Client: The target is a DUF3168 domain-containing protein from Snodgrassella, possibly a single domain of it: MEEVAIFYSLIKDLCGGRVYPDIIPVQNKATDPAMWPAIRYLVVSGQVEQTNCYQAFNPRIQIDIYANTPQERMQCVQQVMDTLQDSKEEIDCVLKTAPFSAYDIDRQKYQATFDYMIF

The starting binder is a nanobody: QVQLQESGGGLVQAGGSLRLSCAASGRTDKVKAMGWFRQAPGKEREFVATVDLRYGDTVYADFVKGRFTLSRDNAKNMVYLQMNSLKPEDTAVYYCGAGRYPGGRSDPNAIAYWGQGTQVTVSS

Structure prediction before any mutation:
Amino acid sequence: MEEVAIFYSLIKDLCGGRVYPDIIPVQNKATDPAMWPAIRYLVVSGQVEQTNCYQAFNPRIQIDIYANTPQERMQCVQQVMDTLQDSKEEIDCVLKTAPFSAYDIDRQKYQATFDYMIF
Amino acid sequence: QVQLQESGGGLVQAGGSLRLSCAASGRTDKVKAMGWFRQAPGKEREFVATVDLRYGDTVYADFVKGRFTLSRDNAKNMVYLQMNSLKPEDTAVYYCGAGRYPGGRSDPNAIAYWGQGTQVTVSS
Repeated sequence: MEEVAIFYSLIKDLCGGRVYPDIIPVQNKATDPAMWPAIRYLVVSGQVEQTNCYQAFNPRIQIDIYANTPQERMQCVQQVMDTLQDSKEEIDCVLKTAPFSAYDIDRQKYQATFDYMIF
Repeated sequence: QVQLQESGGGLVQAGGSLRLSCAASGRTDKVKAMGWFRQAPGKEREFVATVDLRYGDTVYADFVKGRFTLSRDNAKNMVYLQMNSLKPEDTAVYYCGAGRYPGGRSDPNAIAYWGQGTQVTVSS
């Protein structure tokens, strides 16, 4: 989708440039501190907009951030949110959920999750 | 408008070091990222290193391999590129670039302001 490509282009260099669709490609290097922080994003749902002459799909994007420390996690969350807020001329997006913080046991990383709707 | 002035280029032997400087002036409140790009004769301008001026994180091109370090002085609106272990293939004009957004700052097409460049020549 064009909107998702624009979204990626606005965040691709944030949090050290480790931004991936769907899956973070760690393979055998998950314990390497240089693999983190990392962002993955995916389209999880969306809204259908219909008028007499117009039909559009407004994707909902889930963003997951994984970091070595809680401070690094929070800095990445803030960087993403600030960047999208400042980019309103490039993309029409709205934060749909407050960032939810957790510890990801499988990756052994501090995680944050939040969603944007893109119009 | 934002003006960028590079300095610190020159001639150096392979294995040597140089430190490039870039000073930003004008409407610097609109600048969210700064960094370095380079262009060798007959080649396209390529990404070297950039920094998010608010959060301080850097992104480096793969060919840097730890040889270059980008740093900044926000009080002076300056960024610096410390270039170590220089190779003849690093010979190029190095351009300071400034972006209005940090997210796409490694893409030359996302850079809003360019300096005039400084020549770096690495002899064998």

Where does it sit?

Consultant: Every structure and outcome here is a prediction, and none is measured. Numbering runs sequentially along each chain, with no antibody scheme. The nanobody's CDR2 lies mainly against the target helix carrying Q78, Q79 and D82, while CDR3 meets the loop around K12, D13 and L14 and reaches S87 and E90. This design is the first template, meaning the best so far, against which a variant is compared.

Client: Take the binder substitutions R54I and G103S. In CDR2, R54 forms a salt bridge with target D82; in CDR3, G103 hydrogen-bonds to target D13, backbone to backbone.

Consultant: The variant ranks worse and cannot be placed reliably on the target. Isoleucine cannot form the salt bridge, and serine may crowd the backbone contact; either could be responsible.

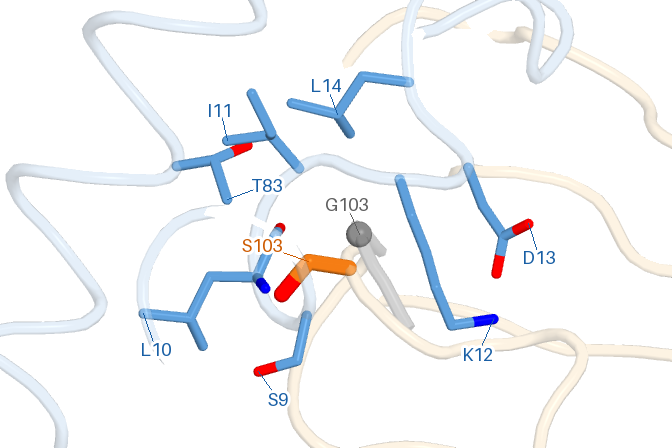
G103S on the template's pose near target K12, D13 and L14, with the old side chain gray, the new one orange and target residues blue. These views use one predicted model apiece and draw its polar contacts as dashes; the text counts only contacts that most of the models share.

Client: What about D52Y with G103K? D52, in CDR2, hydrogen-bonds to target Q79, and G103 has its backbone bond to D13.

Consultant: The predicted effect is negative, and the pose is uncertain. Both new side chains are much larger, so crowding at either site is plausible.

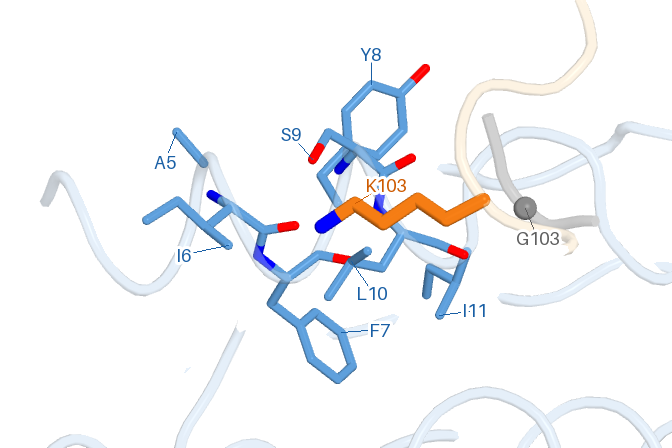
G103K on the template's pose, near target residues A5 to I11.

Client: And R54K with Y101I? R54 pairs with target D82, and Y101 in CDR3 rests against target S87 and E90.

Consultant: This ranks better and becomes the template. K54 keeps the salt bridge, as its positive charge allows, and I101 lies against the same residues as the tyrosine. The smaller side chain may fit more easily, but these contacts don't explain the gain or assign it to one substitution.

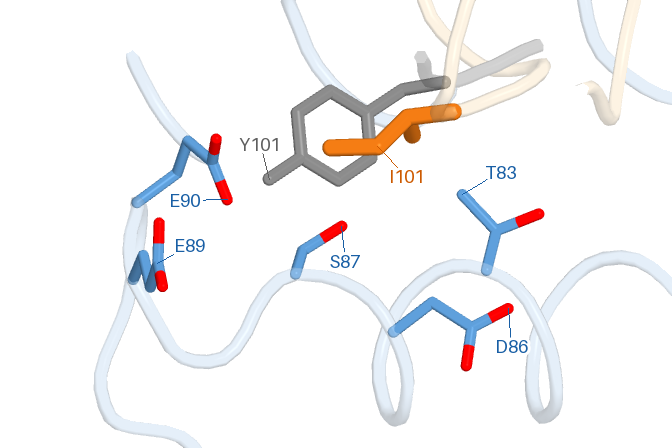
Y101I beside target T83, S87 and E90.

Client: Consider G103A and G104Y. In this template G103 only grazes target S9, L10, I11, L14 and T83, and G104 brushes S9, L10, K12 and D13.

Consultant: Predicted affinity is far lower, with no dependable placement. Glycine permits tight turns and close approaches, so losing both may distort CDR3.

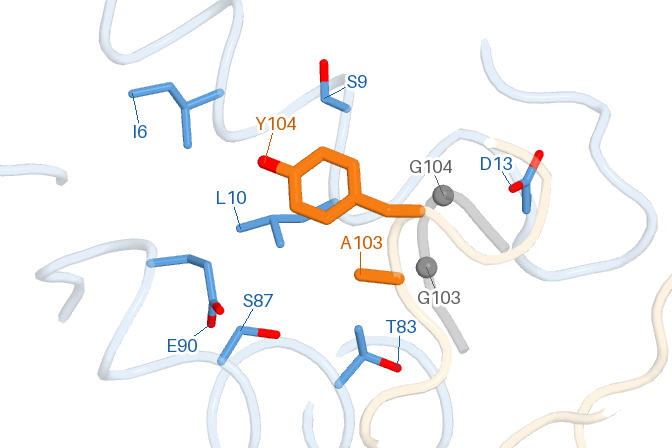
G104Y and G103A near target S9, L10, D13 and T83.

Client: How do Y55F and D57S fare in CDR2? Y55 lies against target Q75, Q78 and Q79 and hydrogen-bonds to D82. D57 bonds to Q79 and the backbone of C15 and G16.

Consultant: They are predicted to be strongly deleterious, leaving the binding mode unresolved. Phenylalanine lacks the hydroxyl that presumably bonds to D82, and serine may not reach the aspartate's partners.

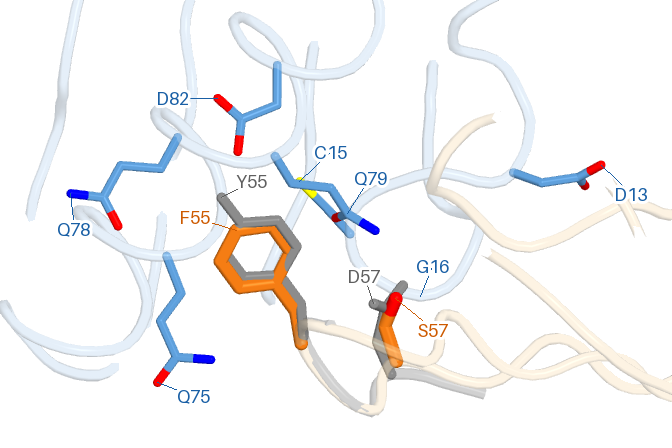
Y55F and D57S on the template's pose, near target G16, Q79 and D82.

Client: Then D29S and S106D? D29, in CDR1, has no consistent target contact. S106, in CDR3, hydrogen-bonds to target K12 and D13, and its backbone also bonds to D13.

Consultant: The pair ranks far worse, and no trustworthy pose emerges. I suspect S106D, which puts a negative charge beside D13, though an indirect effect of D29S remains possible.

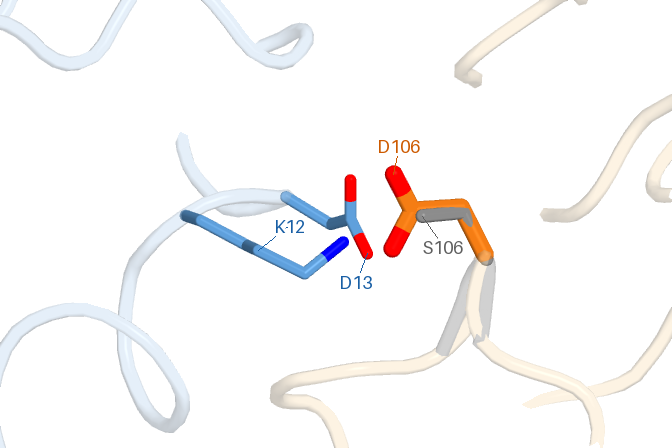
S106D on the template's pose, beside target K12 and D13.

Client: What happens with Y55H and V59L? Y55 covers the target's glutamines and bonds to D82, while V59 in CDR2 sits against target D13 and G16.

Consultant: The predicted effect is negative, with the nanobody's position in doubt. Histidine is shorter than tyrosine and may not reach D82; leucine may be too long for valine's place.

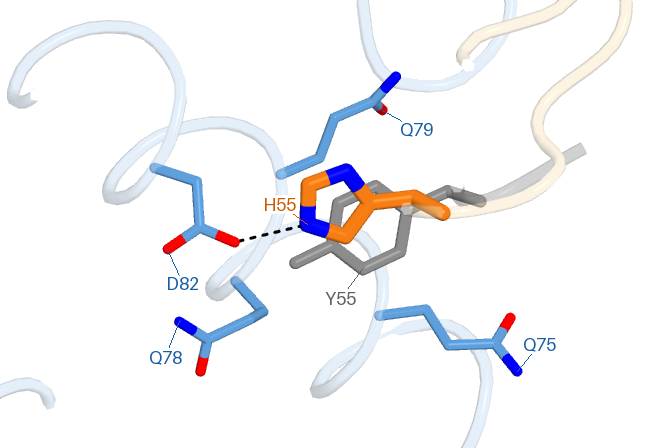
Y55H among target Q75, Q78, Q79 and D82.

Client: Take D57T, G104K and R105S together. D57 bonds to target Q79 and the C15 and G16 backbone, G104 brushes S9, L10, K12 and D13, and R105 lies against D13 and hydrogen-bonds to it.

Consultant: The combination is predicted to be beneficial and is the new template. T57 keeps only the Q79 bond, K104 settles against S9 and L10, and S105 retains a backbone bond to D13. Binder P102 loses its packing against target L14. Lysine's long carbon stretch may supply useful contact that glycine cannot, though no substitution is isolated. The aspartate's extra bonds and the arginine side chain seem dispensable here.

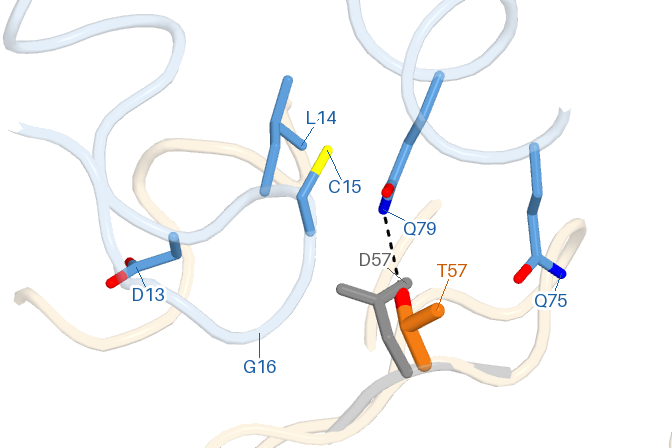
D57T near target C15, G16 and Q79.

Client: And Y55L with D107N? Y55 still lies along the glutamines and bonds to target D82, now also to Q75 and the Q78 backbone. D107, in CDR3, only skims target K12 and D13.

Consultant: It ranks far worse, without a credible pose. Leucine has neither ring nor hydroxyl, which seems a bigger loss than D107's marginal contact.

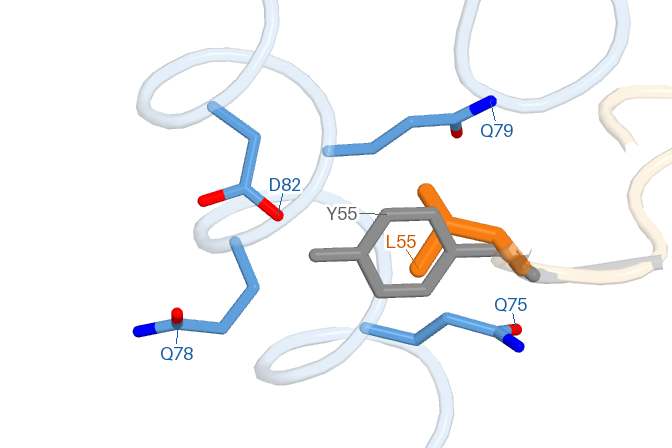
Y55L on the template's pose, near target Q75, Q78, Q79 and D82.

Client: What of Y55H, K104V and S105A? Y55 has those same helix contacts, K104 leans on target S9 and L10, and the S105 backbone bonds to D13.

Consultant: These are predicted to be highly damaging, and the placement is unreliable. Alanine could keep a backbone bond, so the shorter ring at 55 or branched valine at 104 is a likelier cause.

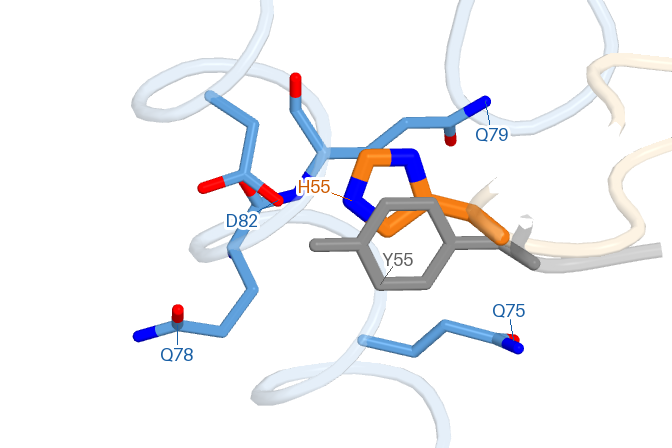
Y55H on the template's pose, near target Q78, Q79 and D82.

Client: Consider T58Y and G103Y. T58, in CDR2, makes glancing contact with target G16, and the G103 backbone now bonds to the backbone of both K12 and D13.

Consultant: Predicted affinity is much lower, and the complex is poorly defined. A ring at 103 probably prevents the close approach those bonds need, although T58Y adds bulk too.

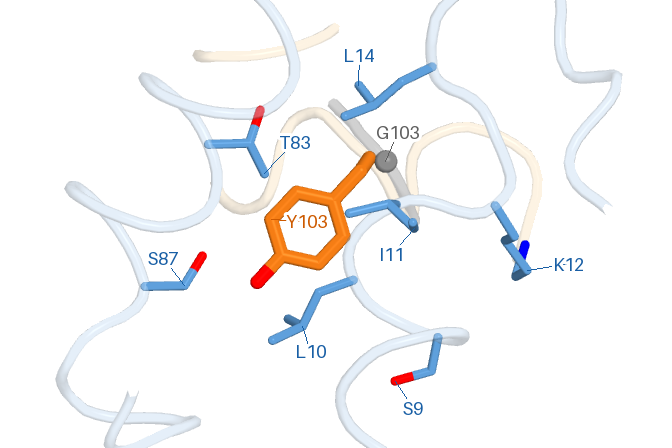
G103Y on the template's pose, near target L10, K12, L14 and T83.

Client: How about Y55F, I101F and S106N? Y55 bonds to target D82 along the helix, I101 now rests on L10 and E90, and S106 bonds to K12 and D13.

Consultant: The predicted effect is strongly negative, with no clear docking. Losing the hydroxyls at 55 and 106 could disturb hydrogen bonds in both loops, so the phenylalanine at 101 cannot be judged separately.

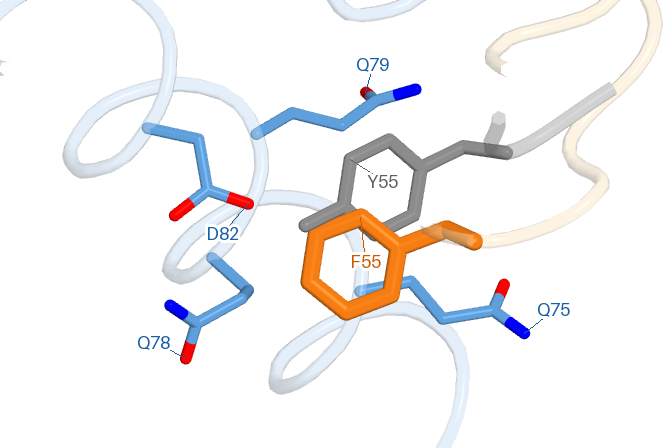
Y55F among target Q75, Q78, Q79 and D82.

Client: I101Y and S105R both restore starting residues. I101 touches target L10 and E90, and S105 has its backbone bond to D13. What then?

Consultant: The variant ranks far worse and has no convincing pose. Both residues are accommodated in the starting design, so context probably matters: arginine now adjoins binder K104, and their charge or bulk might conflict.

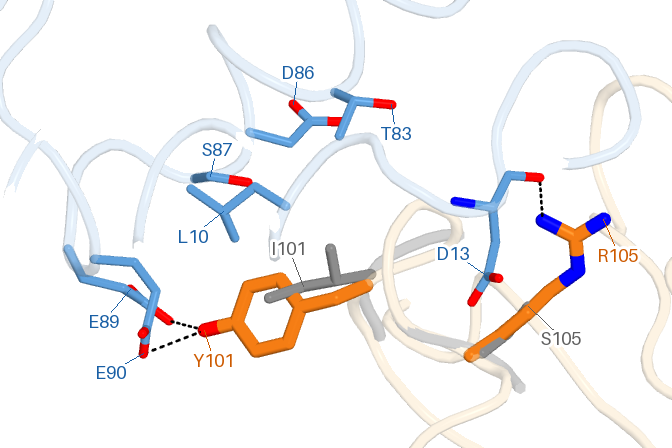
I101Y and S105R near target L10, D13, S87 and E90.

Client: And Y55L with I101L? Y55 spans target Q75, Q78, Q79 and D82, and I101 contacts L10 and E90.

Consultant: That is predicted to be severely deleterious, and the binding geometry is unclear. I101L changes only the branching, so I lean toward the lost tyrosine, which the other poorly ranked Y55L variant also lacks.

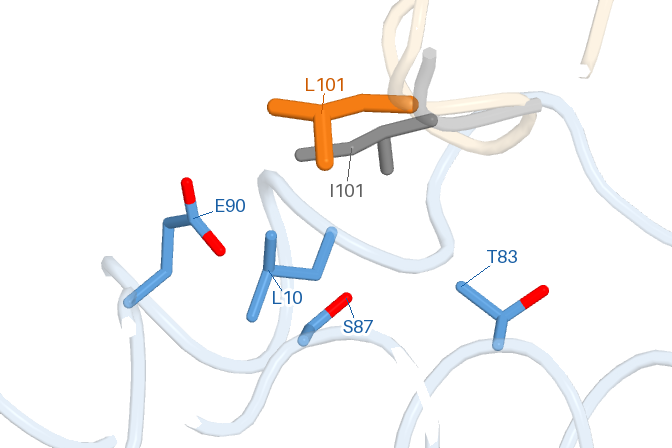
I101L on the template's pose, near target L10, T83, S87 and E90.

Client: What about I101Y with P102A? I101 sits on target L10 and E90, while P102 lightly touches D13, L14 and T83.

Consultant: It ranks worse, though it retains a pose. Y101 lies against S87 and E90 rather than L10, A102 skims D13 and L14, and binder K32 gains a salt bridge with target D86. Losing the L10 contact or proline's rigidity may outweigh that new bridge.

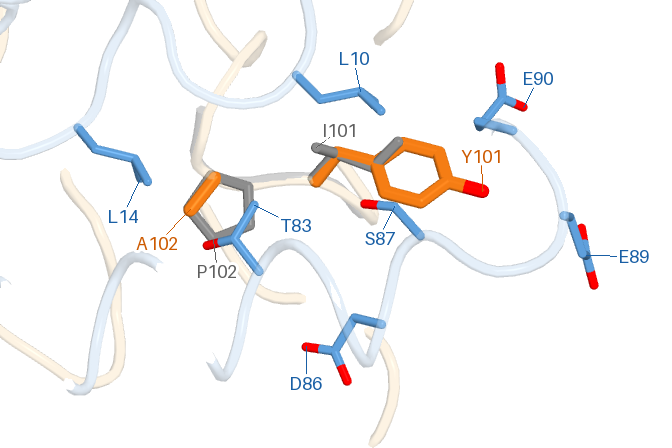
I101Y and P102A near target L10, L14, S87 and E90.

Client: Take T58I and G103H. T58 grazes target G16, and G103 pairs its backbone with K12 and D13.

Consultant: Predicted affinity falls sharply, and the nanobody has no well-supported position. Every variant replacing G103 ranks worse, even with alanine. That suggests little room or a turn needing glycine, although each carries another substitution.

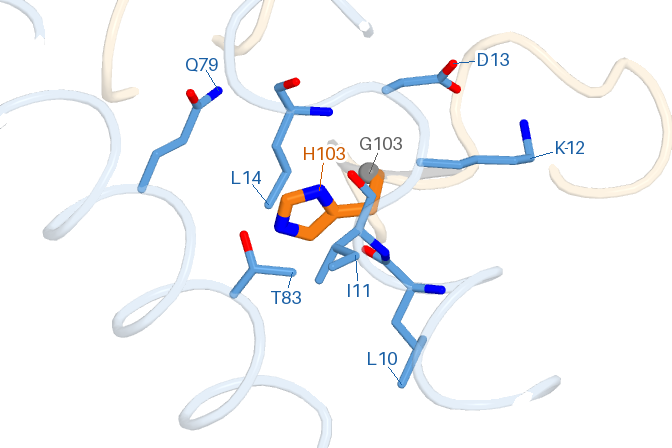
G103H on the template's pose, near target K12, D13, L14 and T83.

Client: How do K54R, Y55S and I101K do? K54 forms the salt bridge with target D82, Y55 lies along the same helix, and I101 meets L10 and E90.

Consultant: They are predicted to be very damaging, with the pose unsettled. Arginine makes that bridge in the starting design, so the likelier problems are serine vacating the ring's space or a charge arriving beside L10.

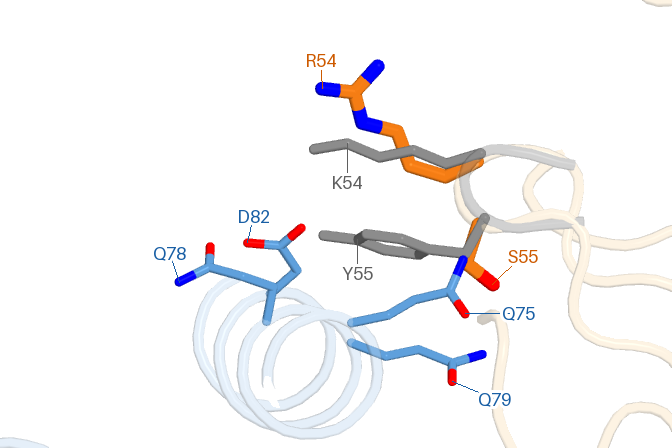
Y55S and K54R on the template's pose, near target Q78, Q79 and D82.

Client: And G99A with R100K in CDR3? Neither original residue has a lasting contact with the target.

Consultant: This ranks better and takes over as template. Neither new residue makes steady contact either, but binder P102 regains its packing against target L14. The effect is presumably indirect, perhaps through a subtly reshaped or stiffer loop.

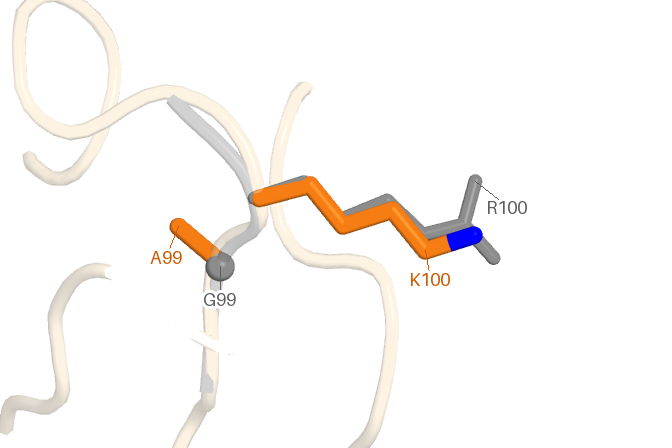
G99A and R100K, with no target residue close enough to be drawn.

Client: Which design is best overall?

Consultant: That one, carrying R54K, D57T, G99A, R100K, Y101I, G104K and R105S. It ranks far better than the start, with moderate confidence in its predicted interface. Its sequence is: QVQLQESGGGLVQAGGSLRLSCAASGRTDKVKAMGWFRQAPGKEREFVATVDLKYGTTVYADFVKGRFTLSRDNAKNMVYLQMNSLKPEDTAVYYCGAAKIPGKSSDPNAIAYWGQGTQVTVSS

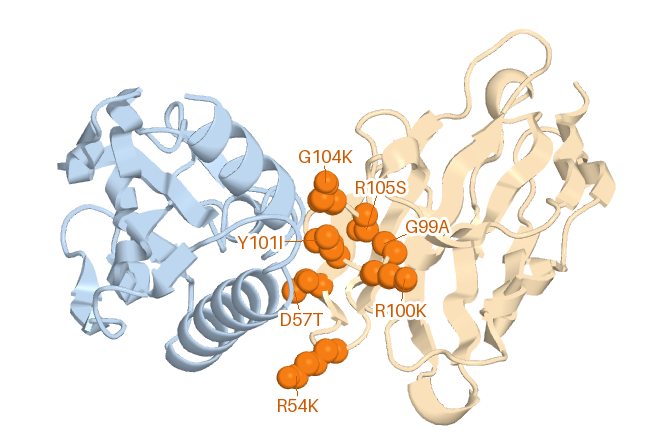
The final complex, target pale blue and binder pale orange, with side chains that differ from the start as orange spheres.

Client: So what does this target want from a binder?

Consultant: Against the target's glutamine-rich helix, the predictions favor tyrosine at binder position 55, covering Q75, Q78 and Q79 and bonding to D82. Beside it they favor a positive residue at 54 for D82, and compact hydrogen-bonding side chains, D52 and T57, for Q79. V59 supplies a small nonpolar contact with target D13 and G16.

In CDR3 they favor glycine at 103 and serines at 105 and 106, which hold target K12 and D13 largely through backbone bonds. I101, P102 and K104 add packing around target S9, L10, L14 and E90, with A99 and K100 possibly supporting the loop.

They disfavor replacing Y55, adding any tested side chain at 103, bulk at 52, and aspartate or asparagine at 106. Because the substitutions always come in combination, each preference is an inference, best supported at 55 and 103.